User: The target is the transcription repressor NadR from Bacillota, or possibly one domain of it.

Target sequence: MTAEERREFILKELLNGSEIISANTFAKDLDVSRQIIVGDIALLRALGYNIEATPKGYFLGEASRPSGVTKIVCSNHKKNQMMEELYTVVDNGGAILDVQIEHHLYGKLIGAMNLYSRYDIEEFAAKIKKSNAILLSGLTDGQHEHTIWCNDEKVMDRVILALQEKGLIV

Starting minibinder, 86 residues: MDENKPQTATVQEIVLNINGEFASRITFKDDDTGEETIVYLYGPLEKLGEFFEFLDKKLEDKKIKASLKELKDFAKDKDIEILVEN

Predicted complex (target, then binder):
Amino acid sequence: MTAEERREFILKELLNGSEIISANTFAKDLDVSRQIIVGDIALLRALGYNIEATPKGYFLGEASRPSGVTKIVCSNHKKNQMMEELYTVVDNGGAILDVQIEHHLYGKLIGAMNLYSRYDIEEFAAKIKKSNAILLSGLTDGQHEHTIWCNDEKVMDRVILALQEKGLIV
Amino acid sequence: MDENKPQTATVQEIVLNINGEFASRITFKDDDTGEETIVYLYGPLEKLGEFFEFLDKKLEDKKIKASLKELKDFAKDKDIEILVEN
């Protein structure tokens, strides 16, 4: 089981249960140390999952309980088209969960975005201009991937078609 | 096993958010035995540039060569949390 598969298992168990699940329980079920589970939880929280910690273990907060569909898209657009790409997704009923940038030296860089509206996009853009040149460069200057979320496949098809018609994805 | 032994480090992923955090998963591979050790870093986003500088200084012929001790010392010096999978 890869680390990515392990984190997906943790997330799925937290999504499926109404119960609090301890690090020791995950460690036992997945045959890893408790410290590894703590690391996995921290990576999931950095990705934007609202995982709450208590003395008895972990659970997902209500806002982090996704229902719907996701799809990874490969964006390839000009430098000045970042905002158009993001607006196209939300205007057609989707959300942008992240950006993924492959770097030959630094590995896969994943930026949590969680953008559901034009307001979210404008706040995000202001923050990255001030504080994250790496994400800004990745979003504006080259090929990158996004995880898109939609309520159902019909909405997803609409979002993908809109992006394709504007030449914003490959 | 030997934290001072240089190994091939592969940065598998770096996750960052605009709320001021980064996390990284790194695999250390002993080139002699093939044994892998997984390491996690957690820190404030403003320290990410220092982590990239550490990686660049350890770059040899397109590979990152570092020991576990070197990474632990870097994390301690920069107040970055580190967790090691056994």

Where is the site?

Advisor: The binder's first strand pairs with the target strand running from Lys108 to Ala112, and neighboring helices and loops complete the site. All structures and outcomes here come from computation, with mutants judged by predicted interface scores and no affinity measured. Each mutant is compared with the template, the best design so far.

User: What does changing binder arginine 25 to glutamine do?

Advisor: The predicted effect is neutral, so the template stays. Arg25 sits near the like charge of target Arg7, whereas glutamine hydrogen-bonds to it. That apparently better pairing brings no clear gain.

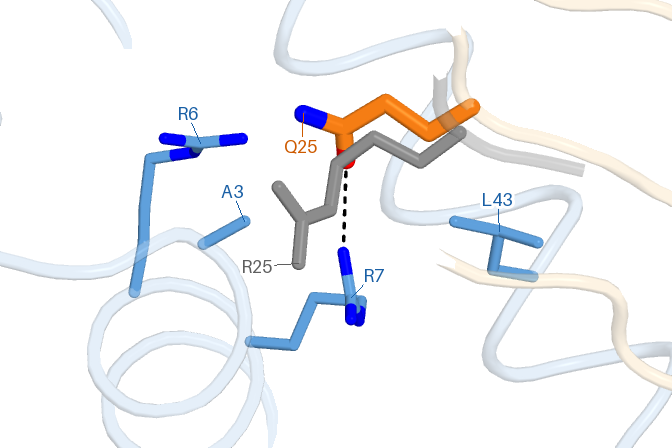
Arginine 25 to glutamine near target Arg6, Arg7 and Leu43, with the old side chain gray, the new one orange and target residues blue. Throughout, dashed lines are the polar contacts of just the one model drawn; only those that persist from model to model count as bonds in the text.

User: And glycine 34 to aspartate?

Advisor: The mutant ties by the score and is not kept. Neither residue at this third-strand position makes steady contact with the target.

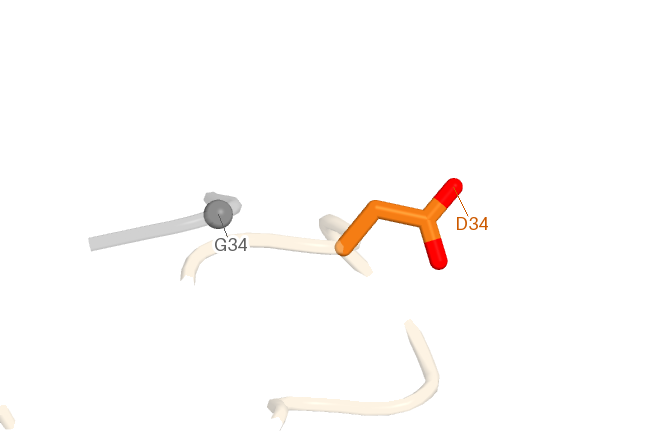
Glycine 34 to aspartate, with no target residue close enough to draw.

User: What about isoleucine 14 to glutamine?

Advisor: The calculation has no preference, and isoleucine stays. Both residues pair their backbone with target Lys108 and Ile110 and rest against Leu109. Glutamine adds a hydrogen bond to the backbone of target Tyr106, without evident benefit.

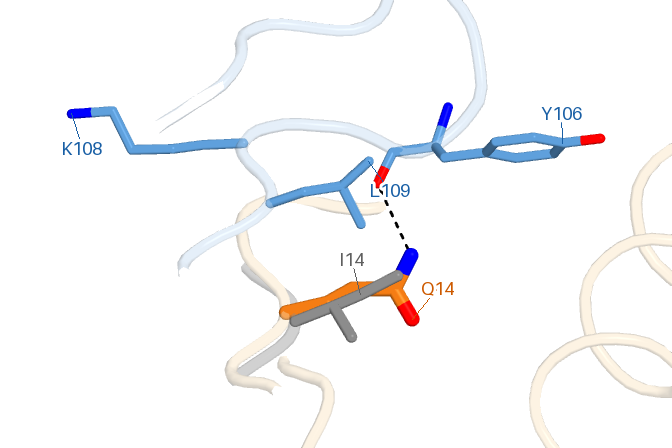
Isoleucine 14 to glutamine beside target Tyr106, Lys108 and Leu109.

User: Isoleucine 14 to tyrosine, together with glutamate 85 to serine?

Advisor: This pair is strongly disfavored by the calculation. In the template, Ile14 pairs with the target strand and Glu85 lies against target Ile36. The mutant cannot be placed reliably, so its contacts are unknown, and neither mutation can be blamed alone.

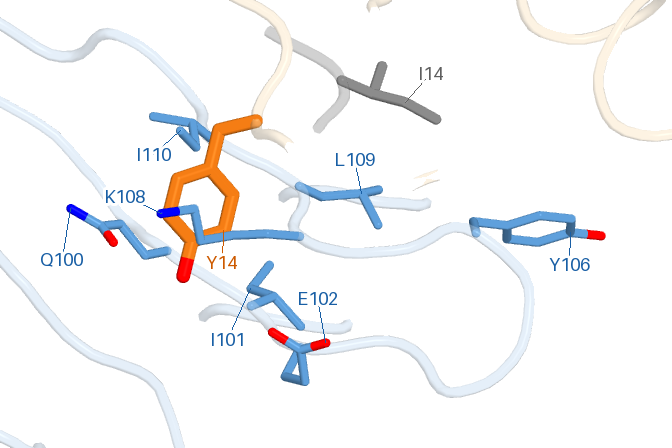
Isoleucine 14 to tyrosine, overlaid on the template's pose near target Tyr106, Leu109 and Ile110.

User: How does glutamine 12 to asparagine fare?

Advisor: Predicted binding is essentially unchanged, and the template stands. Gln12 only grazes target Lys108, while Asn12 makes a backbone hydrogen bond with it, which needs no particular side chain.

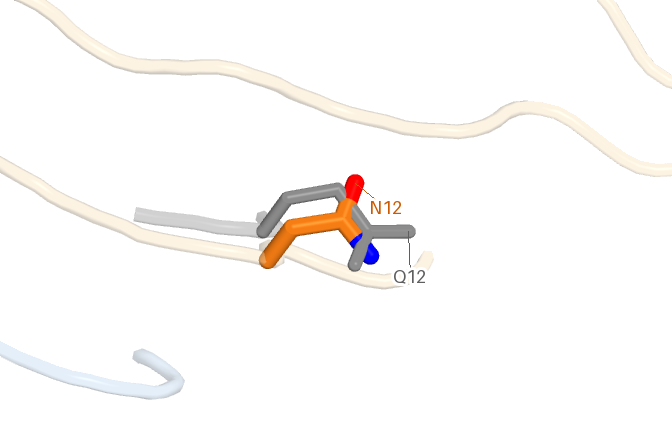
Glutamine 12 to asparagine, shown without target residues.

User: Valine 84 to isoleucine, plus glutamate 85 to proline?

Advisor: The pair is level by the score and is set aside. These fifth-strand positions give up a faint contact with target Gln35 and packing against Ile36, at no apparent net cost.

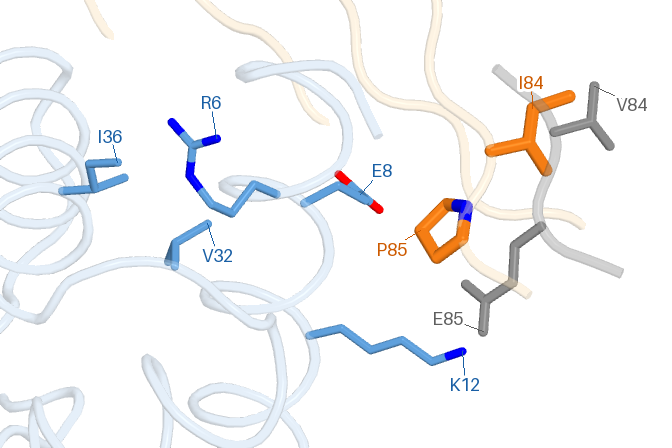
Valine 84 to isoleucine and glutamate 85 to proline, with target Arg6, Val32 and Ile36.

User: What happens with glutamate 13 to arginine?

Advisor: It is predicted to diminish binding greatly. Glu13, on the first strand, forms a salt bridge with target Arg7. The mutant has no dependable pose, but repulsion between the two arginines is a plausible cause.

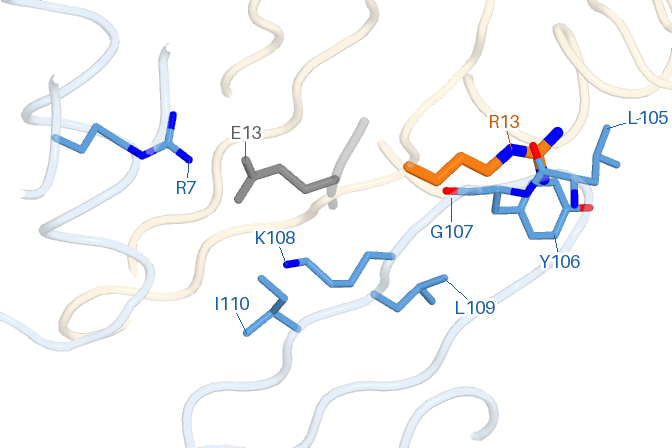
Glutamate 13 to arginine, overlaid on the template's pose near target Arg7, Tyr106 and Lys108.

User: And phenylalanine 52 to methionine?

Advisor: This mutant is far superior by the score and becomes the template. From the binder's helix, Phe52 touches target Tyr106 and Ile134, and methionine keeps the Tyr106 contact. Binder Leu16 gains contact with target Gly111, and binder Asp56 hydrogen-bonds to target Tyr106, but both contacts also appear in neutral mutants. Flexible methionine may simply fit better than a rigid ring.

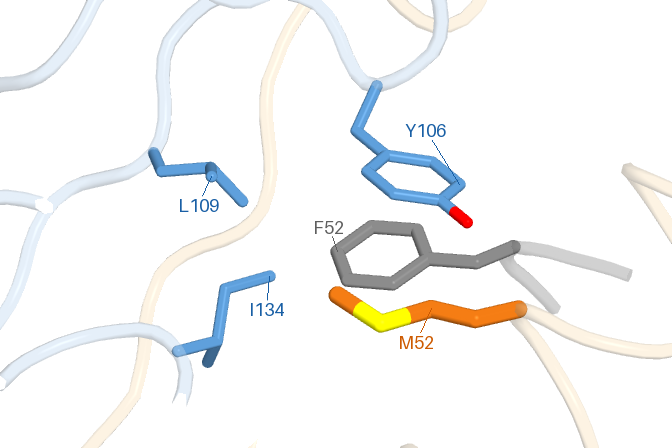
Phenylalanine 52 to methionine beside target Tyr106, Leu109 and Ile134.

User: What about asparagine 19 to aspartate?

Advisor: It is predicted to boost binding and joins Met52 in the template. This loop residue's hydrogen bond to target Lys127 becomes a salt bridge with added packing, so charge pairing probably explains the gain.

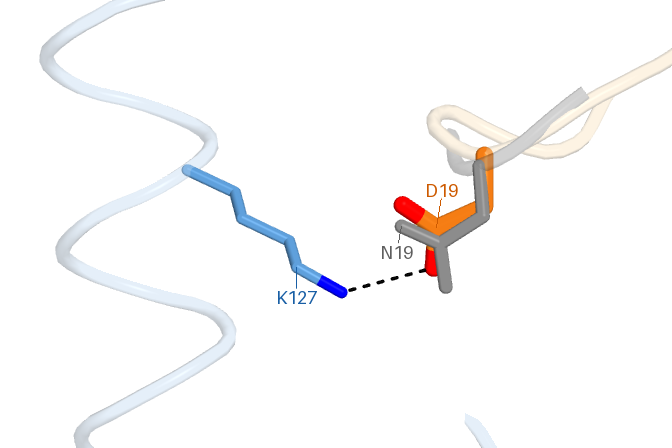
Asparagine 19 to aspartate beside target Lys127.

User: Leucine 83 to arginine, with glutamate 85 to glutamine?

Advisor: The predicted effect is negative. Binder Leu83 lies against target Gln35 and Val38, while binder Glu85 hydrogen-bonds to target Ser33 and touches Gln35 and Ile36. Their replacements only skim this patch, suggesting a loosened fifth strand, though either mutation could be responsible.

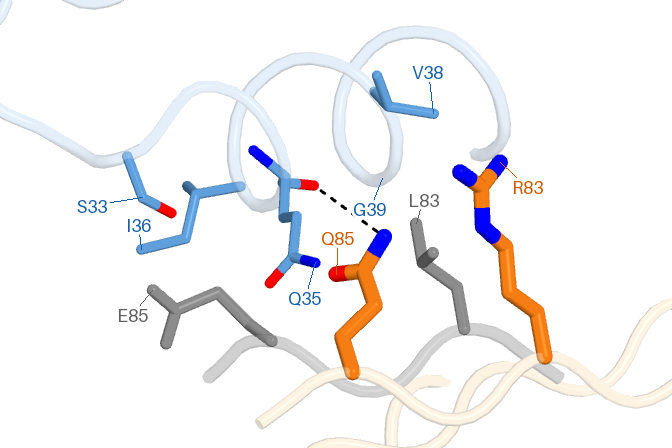
Leucine 83 to arginine and glutamate 85 to glutamine, near target Ser33, Gln35, Ile36 and Val38.

User: How about isoleucine 18 to leucine?

Advisor: The calculation is indifferent, so the template is unchanged. This loop residue still touches target Lys127 and Ile128 and trades Leu136 for Phe124, apparently an even exchange.

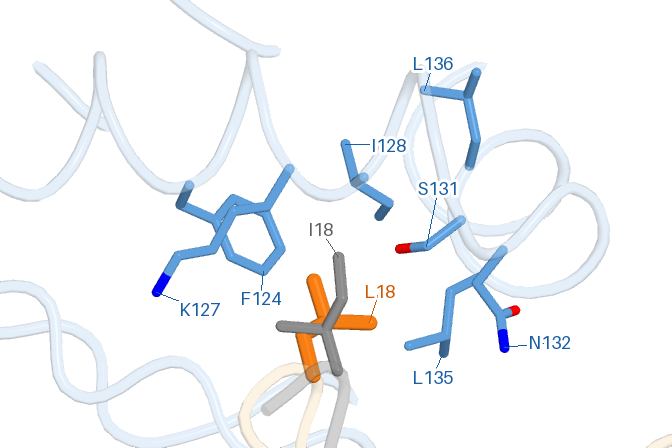
Isoleucine 18 to leucine among target Phe124, Lys127, Ile128 and Leu136.

User: Leucine 16 to tryptophan, plus asparagine 17 to valine?

Advisor: The mutant is inferior by the score. Tryptophan keeps the backbone bonds to target Ile110 and Ala112 and reaches Val99, Phe124 and Ile128, while valine largely loses the asparagine's contact with target Ala112. The ring may crowd the site, or the asparagine may be missed; the pair cannot tell us which.

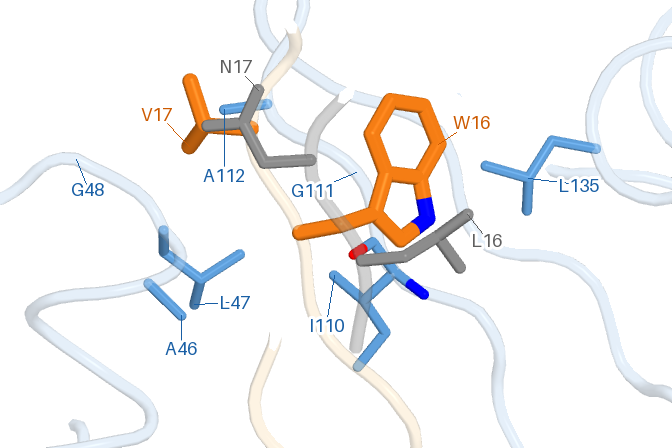
Leucine 16 to tryptophan and asparagine 17 to valine, near target Ala46, Ile110, Ala112 and Leu135.

User: What does isoleucine 14 to glutamine do on the current template?

Advisor: Here the predicted effect is strongly negative. Glutamine makes the same contacts as before, but the isoleucine it replaces now also packs against target Tyr106, and binder Glu85 loses packing with target Ser33 and Ile36. Those losses may contribute. A mutation tolerated in one background can be costly in another.

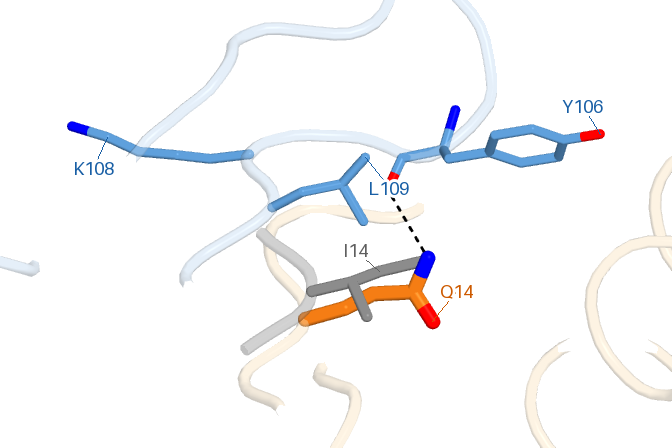
Isoleucine 14 to glutamine, with target Tyr106, Lys108 and Leu109.

User: And glutamate 13 to alanine?

Advisor: The calculation heavily disfavors it. Alanine loses the salt bridge to target Arg7 and the contact with Leu43. Together with the arginine mutant, this suggests that the acidic side chain itself matters.

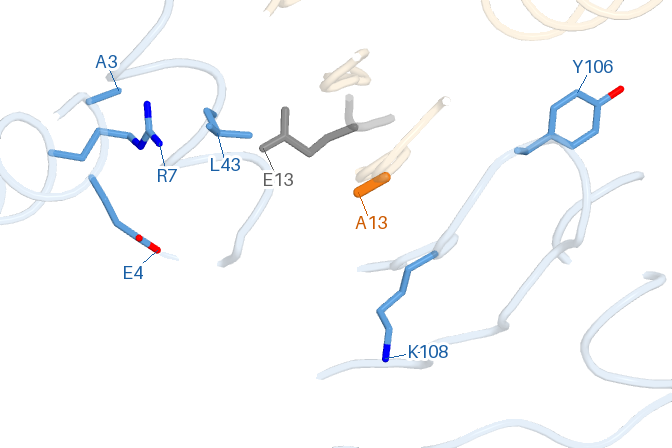
Glutamate 13 to alanine near target Arg7, Leu43, Tyr106 and Lys108.

User: Isoleucine 18 to leucine, combined with glutamate 85 to aspartate?

Advisor: The pair is favored by the calculation, and both enter the template. Leu18 again trades target Leu136 for Phe124. The shorter Asp85 keeps the hydrogen bond to target Ser33 and contact with Ile36, and binder Met52 picks up target Ile134. Since Leu18 alone is neutral, the gain likely comes from aspartate or the combination, though the contacts offer no clear reason.

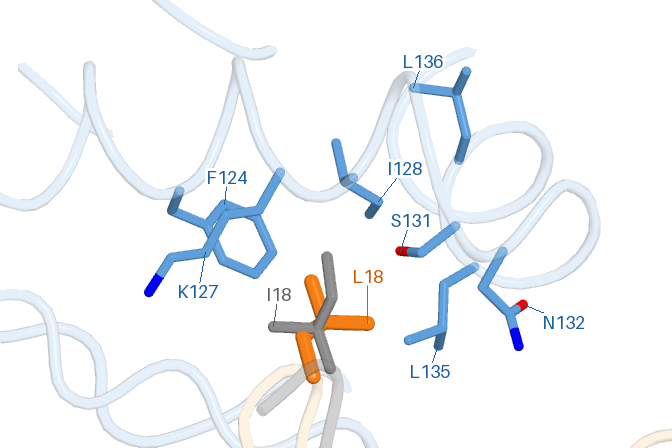
Isoleucine 18 to leucine beside target Phe124, Lys127 and Ile128.

User: Valine 15 to leucine, with leucine 18 to isoleucine?

Advisor: Together they are predicted to diminish binding sharply. Val15 nestles among target Leu43, Ala46, Leu47 and Ile110. Leucine there loses Ala46, and binder Ile18 loses target Phe124. The earlier tie at position 18 points toward excess bulk at 15, but that mutation is not tested alone.

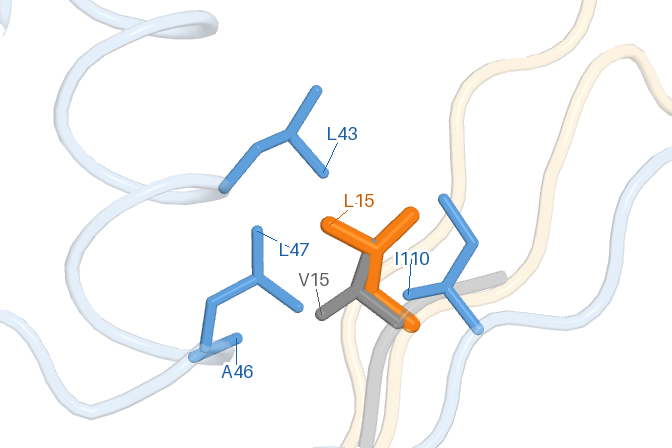
Valine 15 to leucine among target Leu43, Ala46, Leu47 and Ile110.

User: What about valine 84 to isoleucine alone?

Advisor: The predicted effect is negligible, and valine stays. Either side chain merely brushes target Gln35.

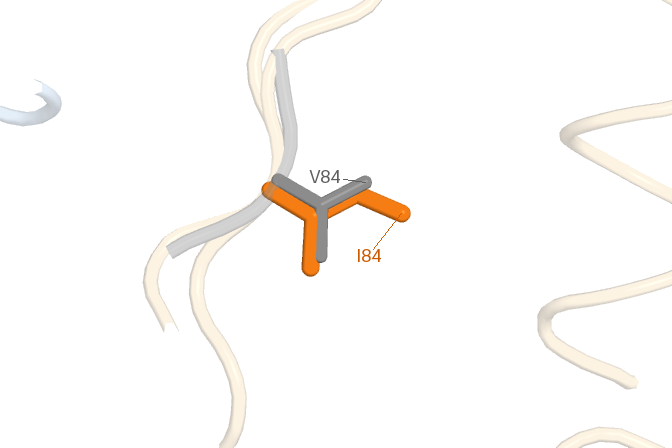
Valine 84 to isoleucine, with no target residue near enough to show.

User: And isoleucine 14 to tryptophan?

Advisor: It is far inferior by the score. Tryptophan retains the backbone pairing and the packing against target Tyr106 and Leu109. However, binder Leu18, Met52 and Asp56 lose their respective contacts with target Ile128, Ile134 and Tyr106, suggesting that the large ring disturbs the surrounding fit.

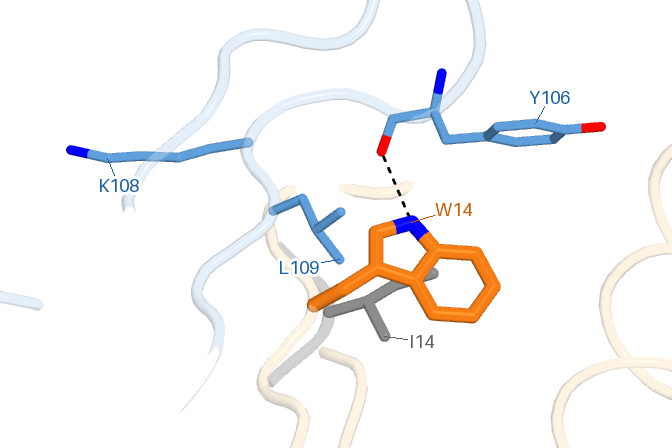
Isoleucine 14 to tryptophan beside target Tyr106, Lys108 and Leu109.

User: Which design is best overall?

Advisor: The one carrying isoleucine 18 to leucine, asparagine 19 to aspartate, phenylalanine 52 to methionine and glutamate 85 to aspartate. It is far superior to the start by the score, and its interface is confidently predicted.

Final sequence: MDENKPQTATVQEIVLNLDGEFASRITFKDDDTGEETIVYLYGPLEKLGEFMEFLDKKLEDKKIKASLKELKDFAKDKDIEILVDN

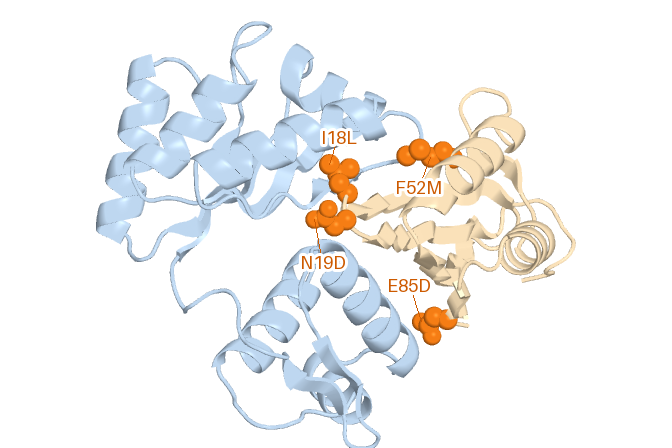
The final complex, with the target pale blue, the binder pale orange and side chains that differ from the start as orange spheres.

User: So what does this target want from a binder?

Advisor: The predictions favor a first strand whose Ile14 and Leu16 pair with the target backbone at Lys108, Ile110 and Ala112. Along that strand, they favor acidic Glu13 facing target Arg7 and compact Val15 in the hydrophobic patch around target Leu43.

Around this core, they favor flexible Met52 against target Tyr106, an aliphatic residue at binder position 18 and acidic Asp19 by target Lys127. On the fifth strand, the preferred design has hydrophobic Leu83 against target Val38 and short, acidic Asp85 at target Ser33.

They disfavor removing or reversing the charge at binder position 13, and placing tryptophan or, depending on background, glutamine at 14. Tyrosine at 14, larger residues at 15 and 16, and arginine at 83 also look risky, though that evidence comes only from paired mutations.